# Minibinder variants against a DUF1330 domain-containing protein

The target is a DUF1330 domain-containing protein from Pseudomonadota.

Target sequence: MSQHKPAYLVASIELPQGHASLADYAQAAMPIFKAHGAEVLVAGTSDQSVEVLEGNWLGSDAKLSLVKFPSMQHLKTCLNSDEYLTIKHLRTDIVDSNFSVAID

Starting minibinder: SYLVDDDDAKYRSRYYIRGGRPAIRAEFIGLRSDGIRRIRLELYEDAADNLVITMRFETRRGAVTVKVRVPPSQRKRDQ

Folding the sequences together gives this model.
């Protein structure tokens, strides 16, 4: 019996201009997230669901993602899984500043 | 709620009613990240049943406010 309260992973990343891409991370992470029941609601800054209301978000290189998990347990299990931890460096090696917030 | 990969951040959250709907507001301070001093965020459903997330984060370069609005049934993991 699963929880009725979904959990959301909100991630924001600043990348050095012109020098790095999260494509390898996204390609590796997407199947892992989906295997854990995730639904990707927002996949980047070009998504029409995202609006910058104030400030300057590092031009076109800033990324924002929103991922829905069936529960906080699914989210934590995914992020702590061996398969995710094996590819996590594809993100952490190239970003200068980031945060990821888990909300339920 | 929690900040992923940042065990030292302190957070405070509050559930409340917005337009007759449950909402959550959270604030994170003391973040380990070099560029971000504070994150404030709010998650709620608006009158049109959109999932709305508003985030304000204070960075070394100033504050940034972002709004994410996901309409009901707009997107699924599968096409």
């Amino acid at each position: 019996m699963s929880q009725h309260k979904p959990a959301y992973l909100v991630a924001s990343i600043e990348l050095p201009q012109g020098h790095a891409s999260l494509a390898d991370y996204a390609q590796a992470a997407m199947p892992i997230f989906k295997a854990h029941g995730a639904e990707v609601l927002v996949a980047g800054t070009s998504d029409q669901s995202v609006e910058v209301l104030e400030g300057n978000w590092l031009g076109s290189d800033a990324k924002l993602s929103l991922v829905k998990f069936p529960s906080m347990q699914h989210l934590k299990t995914c992020l702590n899984s061996d398969e995710y931890l094996t590819i996590k460096h594809l993100r952490t090696d190239i970003v200068d500043s980031n945060f990821s917030v888990a909300i339920d | 709620s929690y900040l992923v990969d940042d065990d030292d951040a302190k957070y405070r959250s509050r559930y409340y009613i917005r337009g007759g709907r449950p909402a959550i507001r959270a604030e994170f301070i003391g973040l380990r990240s070099d560029g971000i001093r504070r994150i404030r965020l709010e998650l709620y459903e608006d009158a049109a049943d959109n999932l709305v997330i508003t985030m304000r984060f204070e960075t070394r370069r100033g504050a940034v406010t972002v709004k994410v609005r996901v309409p009901p049934s707009q997107r699924k993991r599968d096409q």

Nothing here is measured in the lab: the structures come from a prediction model, and each effect is judged by how that model scores the interface.

1. L51M and I53V, both in binder strand 4, leave predicted binding essentially unchanged. M51 keeps the leucine's contact with target Y8 and also reaches target L41, while V53 rests against target L66 as the isoleucine does. Elsewhere, new hydrophobic contacts in strand 5 come with losses such as the salt bridge from binder R61 to target E14, and these may cancel out. The starting sequence remains the working design.

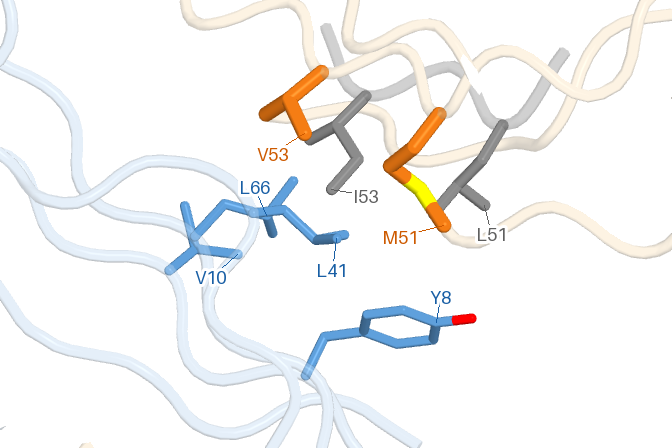
L51M and I53V near target Y8, V10, L41 and L66, with old side chains in gray, new ones in orange and target residues in blue. Each close-up shows one of several predicted models, with close polar atoms joined by dashes; the text goes by what most predictions agree on, which may be fewer bonds.

2. I53L in strand 4 and Q74K in a loop give a predicted gain. The side chain at binder position 53 moves from target L66 to V10. K74 forms a salt bridge with target D47, where the glutamine only grazes target S49. Either the different branching of leucine or the new charge pair could be responsible. Both mutations enter the working design.

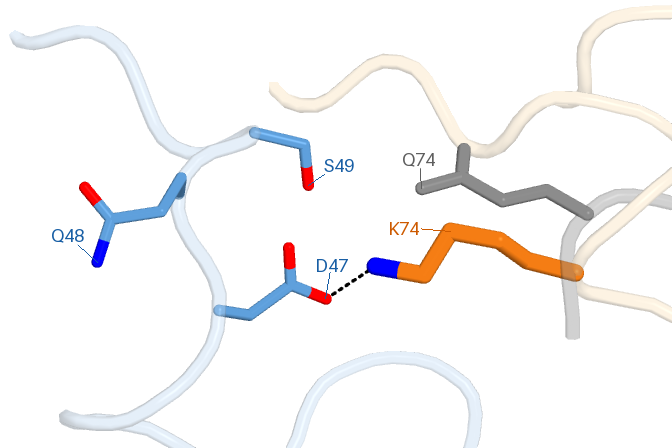
Q74K beside target D47, Q48 and S49.

3. With V4F and L53M, the candidate is level with the working design by the score. In the binder's N-terminal loop, F4 keeps the backbone hydrogen bond to target S100 and the contact with L79, and extends to target L9 and Y84. M53 meets target V10 just as leucine does. Both sites appear to accept another hydrophobic side chain without clear benefit, and neither mutation is kept.

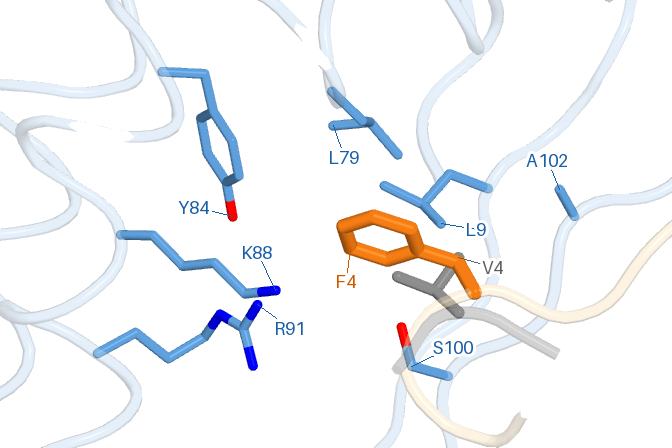
V4F among target L9, L79, Y84 and S100.

4. I29R, S33G and K67R are computed to be neutral. Binder position 29 has no lasting contact with the target as either residue, and G33 gives up only a marginal touch on target N98. In strand 5, R67 retains the backbone pairing with target E51 and adds a salt bridge to it, while binder R69 loses a hydrogen bond to target S49. The set brings no net advantage and is dropped.

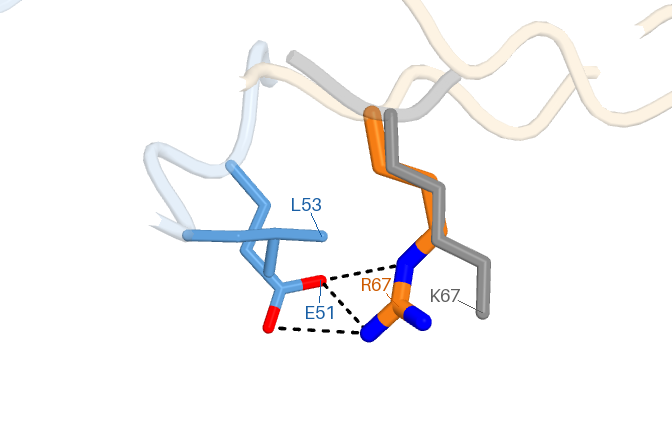
K67R next to target E51 and L53.

5. Y15R, D34A and I39L increase predicted affinity. In the working design, Y15 of strand 1 has no stable partner, whereas R15 forms a salt bridge with target D104, despite lying against the like-charged target K5. A34 settles against target N98, where the aspartate only skims S97. L39 in strand 3 keeps target F99 and adds V101. The charge pair and the broader packing may both contribute, and all three mutations are carried forward.

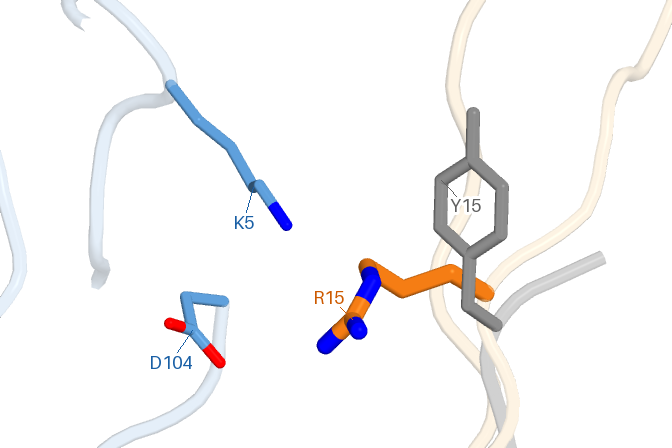
Y15R with target K5 and D104.

6. L41W, K67N and R69N produce a predicted loss. In strand 3, W41 presses against target V10 and V101, where leucine has only a light contact with V101. Both asparagines preserve the backbone hydrogen bonds from strand 5 to target E51 and S49. However, binder F28 and L43 lose target I103, and binder I36 loses target F99. The bulky tryptophan may displace its neighbors, although it is not tested alone. The working design stands.

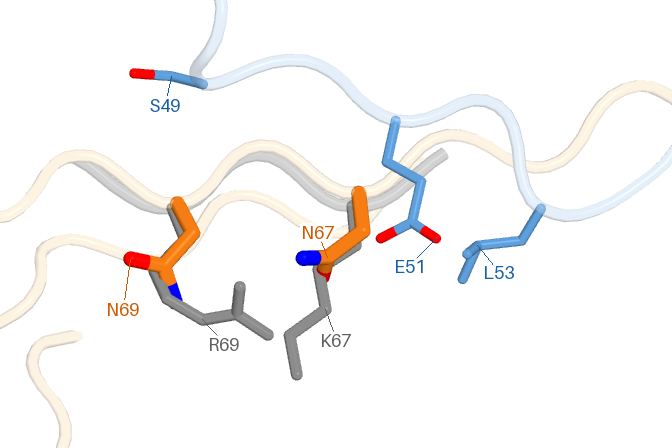
K67N and R69N opposite target S49, E51 and L53.

7. After Y2F, L41I and K74M, predicted binding is about the same. Like the tyrosine, F2 lies against target M72 and K76 and pairs with the backbone of A102, so the hydroxyl seems dispensable. I41 sits as loosely as the leucine it replaces. M74 gives up the salt bridge to target D47 and a hydrogen bond to S49, which suggests that these matter little, unless the other mutations compensate. None is adopted.

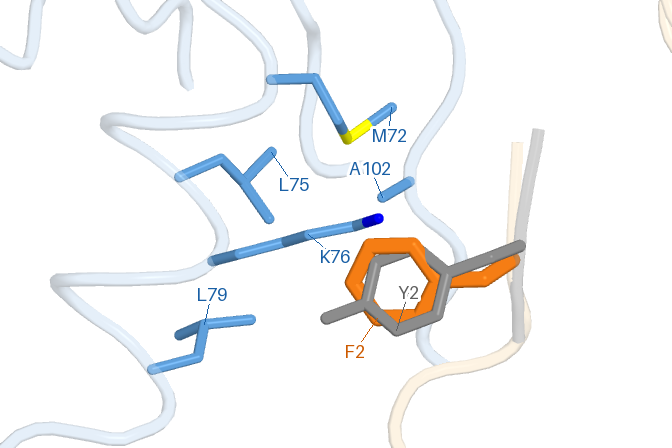
Y2F against target M72, L75, K76 and A102.

8. S33K alone has no appreciable effect on predicted affinity. Serine in this binder loop just brushes target S97, and lysine reaches S97 and N98 only faintly. The added charge finds no acidic partner on the target, consistent with a peripheral position. The working design keeps S33.

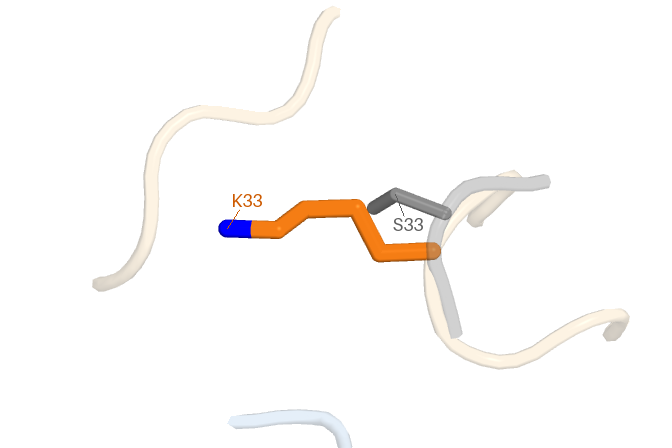
S33K, with no target residue near enough to be drawn.

9. The candidate carrying F28L, S33Q and V70M is inferior by the score. In strand 2, F28 spans target V101 and I103, but the smaller leucine reaches only V101. M70 in strand 5 trades target L41 for V42 and L66, and Q33 stays at the margin. Reduced cover of target I103 is a plausible cause, though the rearrangement at binder position 70 could also matter. All three are discarded.

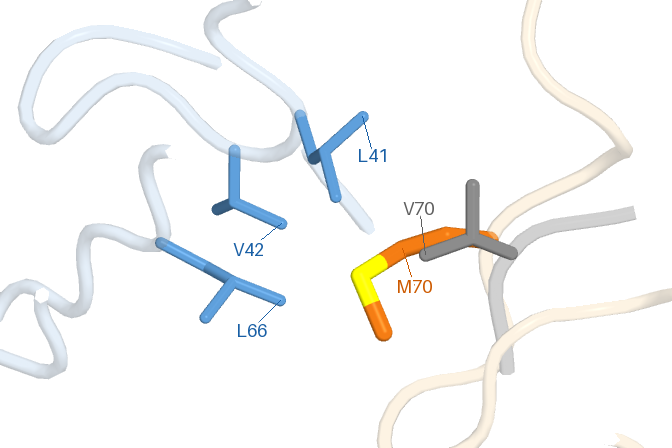
V70M near target L41, V42 and L66.

10. F57R, in strand 4, is computed to be favorable. The phenylalanine lies against target W57 and F99, and arginine exchanges those contacts for a salt bridge with target E14. Elsewhere, binder A26 gains target I103 and binder V68 gains target V42, while binder L43 and M55 each lose some packing. Pairing with E14 appears to be worth more than the aromatic contacts, perhaps because other binder residues still cover W57 and F99. R57 joins the working design.

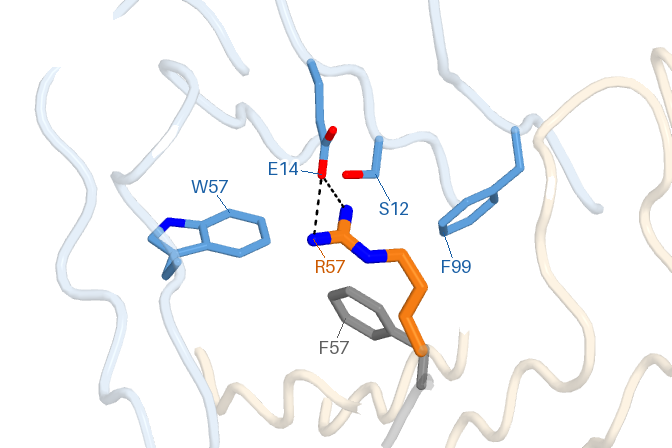
F57R among target S12, E14, W57 and F99.

11. A34S and K76R bring neither a predicted gain nor a loss. A34 contacts target N98 and makes a backbone hydrogen bond to S97, whereas serine bonds to the backbone of N98 instead. R76 reproduces the lysine's packing and backbone hydrogen bond with target E39. These conservative loop mutations look like even exchanges and are not retained.

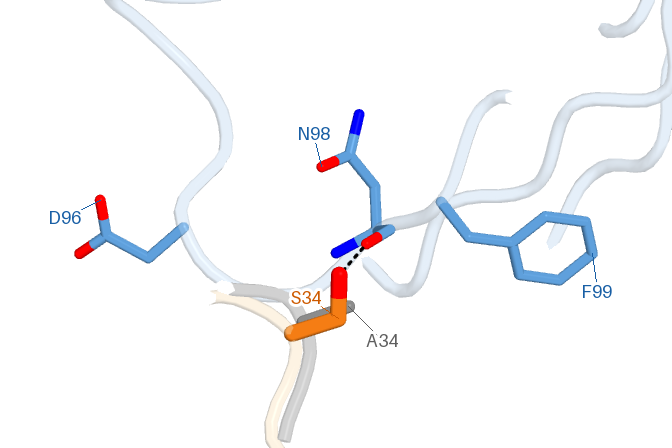
A34S beside target D96, N98 and F99.

12. With V4Y and L43Q, predicted binding is reduced. V4 nestles against target L79 and pairs with the backbone of S100, but Y4 holds no consistent contact. Since phenylalanine is tolerated here in candidate 3, the trouble may be a hydroxyl in a hydrophobic site more than ring size. Q43 still meets target Y8, though it is more polar than leucine and may share the cost. Binder I24 also loses target I103. Neither mutation is kept.

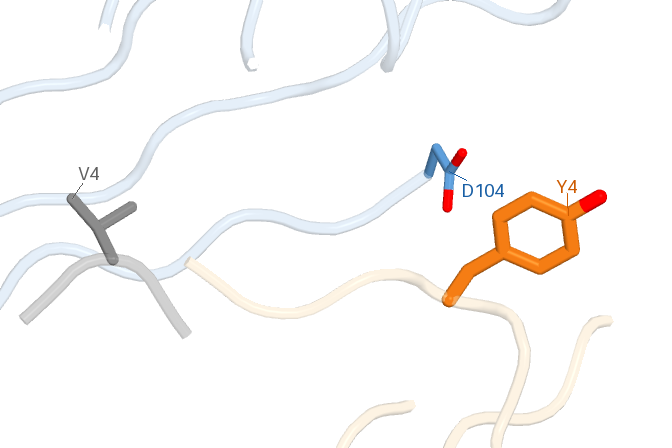
V4Y and target D104, with the old binder overlaid on the new pose.

13. A63E, in strand 5, is computed to be unfavorable. Alanine and glutamate both make only glancing contact with target E54 and G55, but nearby binder T65 loses a hydrogen bond to E54. A reasonable inference is that the new carboxylate repels target E54 and disturbs that bond. The working design keeps A63.

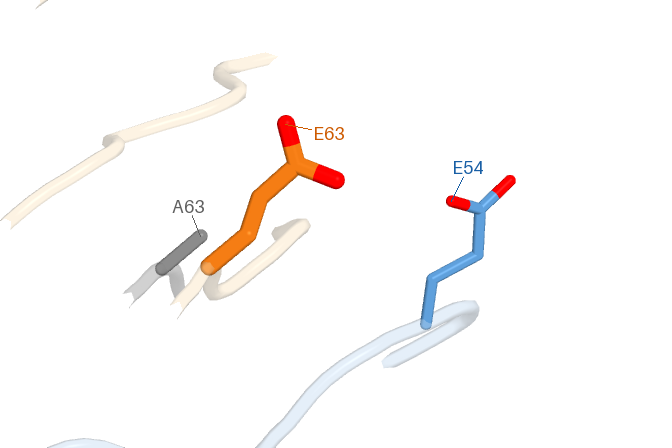
A63E next to target E54.

14. L41Y, L53R and A63G cause a large predicted loss. Binder position 41 shifts from target V10 to V101. R53 retains the leucine's contacts with target V10 and L64 and adds a hydrogen bond to S12, while G63 loses the alanine's faint contacts. Binder L39, V66 and V68 all give up hydrophobic packing. Placing a charge and a bulky polar ring on the nonpolar face of the target's sheet is probably costly, but the effects cannot be separated. The set is rejected.

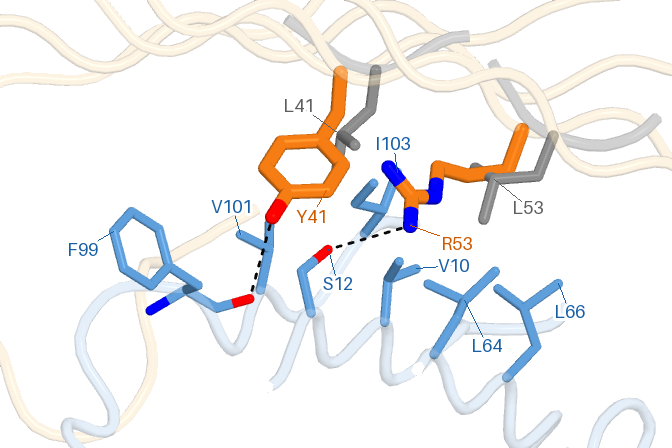
L41Y and L53R over target V10, S12, L64 and V101.

15. With L41K alone, predicted affinity decreases sharply. Leucine simply rests on target V10. Lysine contacts V10 and V101 and hydrogen bonds to target S12 and the backbones of V10 and F99, while binder I24, F28 and L39 lose target Y8, I103 and V101, respectively. The new hydrogen bonds probably cannot repay the cost of stripping water from a charged group in this hydrophobic patch. Binder L41 stays.

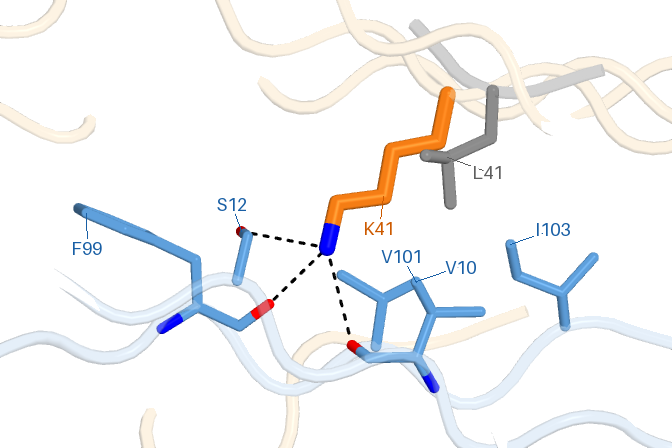
L41K among target V10, S12, F99 and V101.

16. M55K, R56N and R75Y make the candidate far inferior by the score. In strand 4, M55 lies against target W57 and F99; lysine leaves both for target S12, K63, L64 and a salt bridge with E14. N56 loses the arginine's salt bridge to target E54. Y75 engages target L41 and K68, where arginine makes little contact. The binder also changes position on the target. Lost aromatic packing and the missing E54 pair are both plausible causes, and nothing is carried forward.

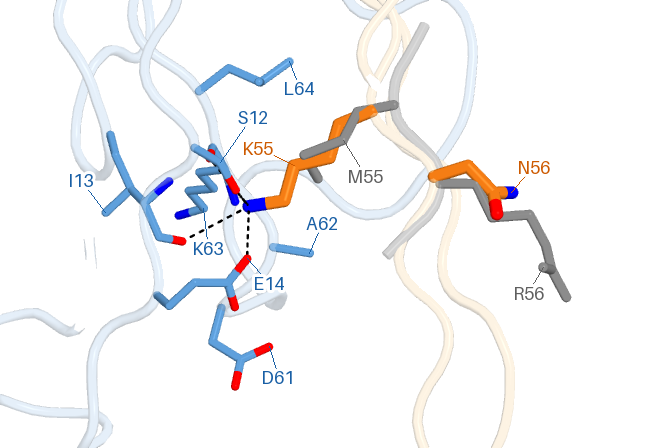
M55K and R56N near target S12, E14, K63 and L64, with the old binder overlaid on the new pose.

17. I36M, in a binder loop, reduces predicted binding. Both side chains lie against target F99, and the only other difference is an added contact between binder V68 and target L64. The contacts do not explain the result, although the stiffer, branched isoleucine may fit the site better. I36 is retained.

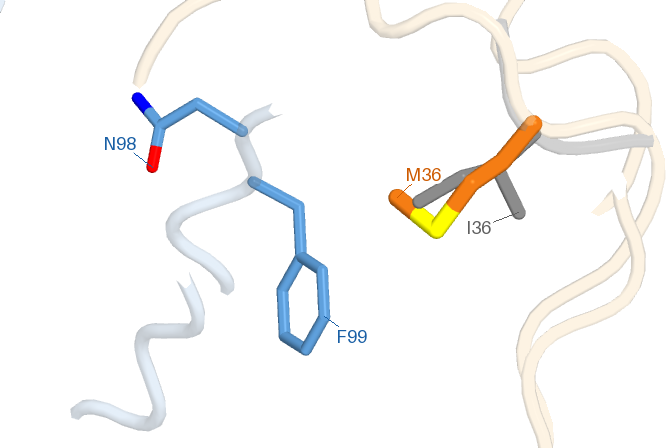
I36M beside target N98 and F99.

18. Y2D, I24A and A63L are computed to be unfavorable. D2 keeps the backbone pairing with target A102 and forms a salt bridge with target K76, but lacks the ring's contacts with M72 and L75. A24 holds only target I103, where isoleucine also reaches Y8 and D104. L63 loses the alanine's slight contacts. The binder sits differently, and its R56 no longer pairs with target E54. Lost packing at positions 2 and 24 may outweigh the new charge pair. The working design is unchanged.

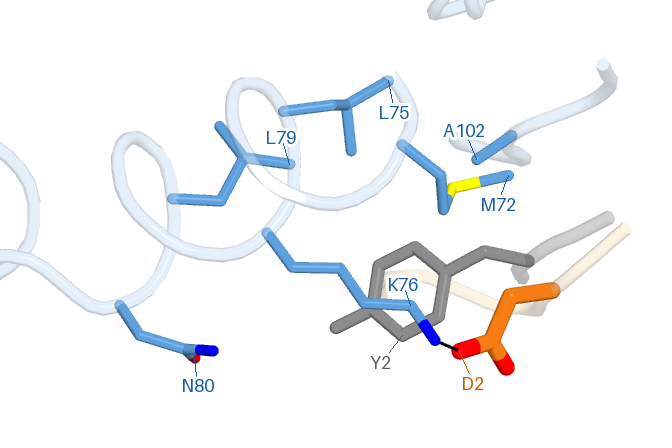
Y2D with target M72, L75, K76 and A102.

The best design overall is candidate 10, which carries Y15R, D34A, I39L, I53L, F57R and Q74K. It is far superior to the starting sequence by the score, and its interface is predicted with confidence.

Final minibinder: SYLVDDDDAKYRSRRYIRGGRPAIRAEFIGLRSAGIRRLRLELYEDAADNLVLTMRRETRRGAVTVKVRVPPSKRKRDQ

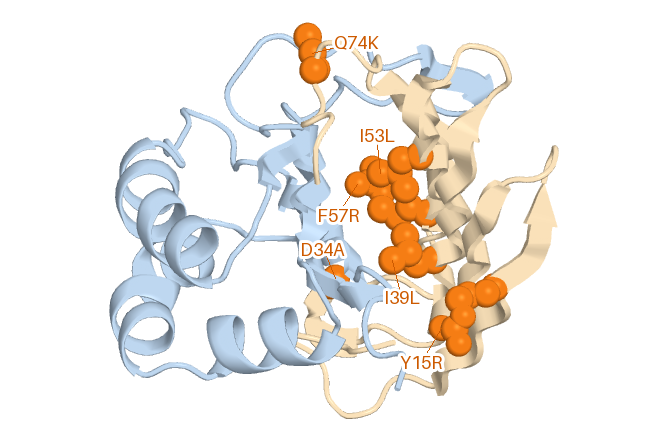
The final complex, with the target in pale blue, the binder in pale orange and side chains that differ from the start as orange spheres.

The predictions favor a binder that covers the target's hydrophobic sheet, around Y8, V10, W57, F99, V101 and I103, with nonpolar side chains. Binder I24, F28, I36, L39, L41, L43, L53 and M55 supply this surface. Position 41 suits leucine or isoleucine, position 53 leucine or methionine, and position 36 isoleucine over methionine. Backbone pairing adds two anchors: strand 5 runs along target E51 to E54, and the N-terminal loop bonds to target S100 and A102. That loop does well with an aromatic ring at position 2 and valine or phenylalanine at position 4.

Charge is favored around this core where it meets a target acid. The clearest case is binder R57 with target E14, and the best design also places binder R56 at target E54 and binder R15 near target D104. The predictions disfavor lysine at binder position 41, even with its new hydrogen bonds, and glutamate at position 63 near target E54. Less certainly, since the evidence comes from combined mutations, they also argue against charges at binder positions 53 and 55, large rings at 41, tyrosine at 4, and smaller side chains at 2, 24 and 28.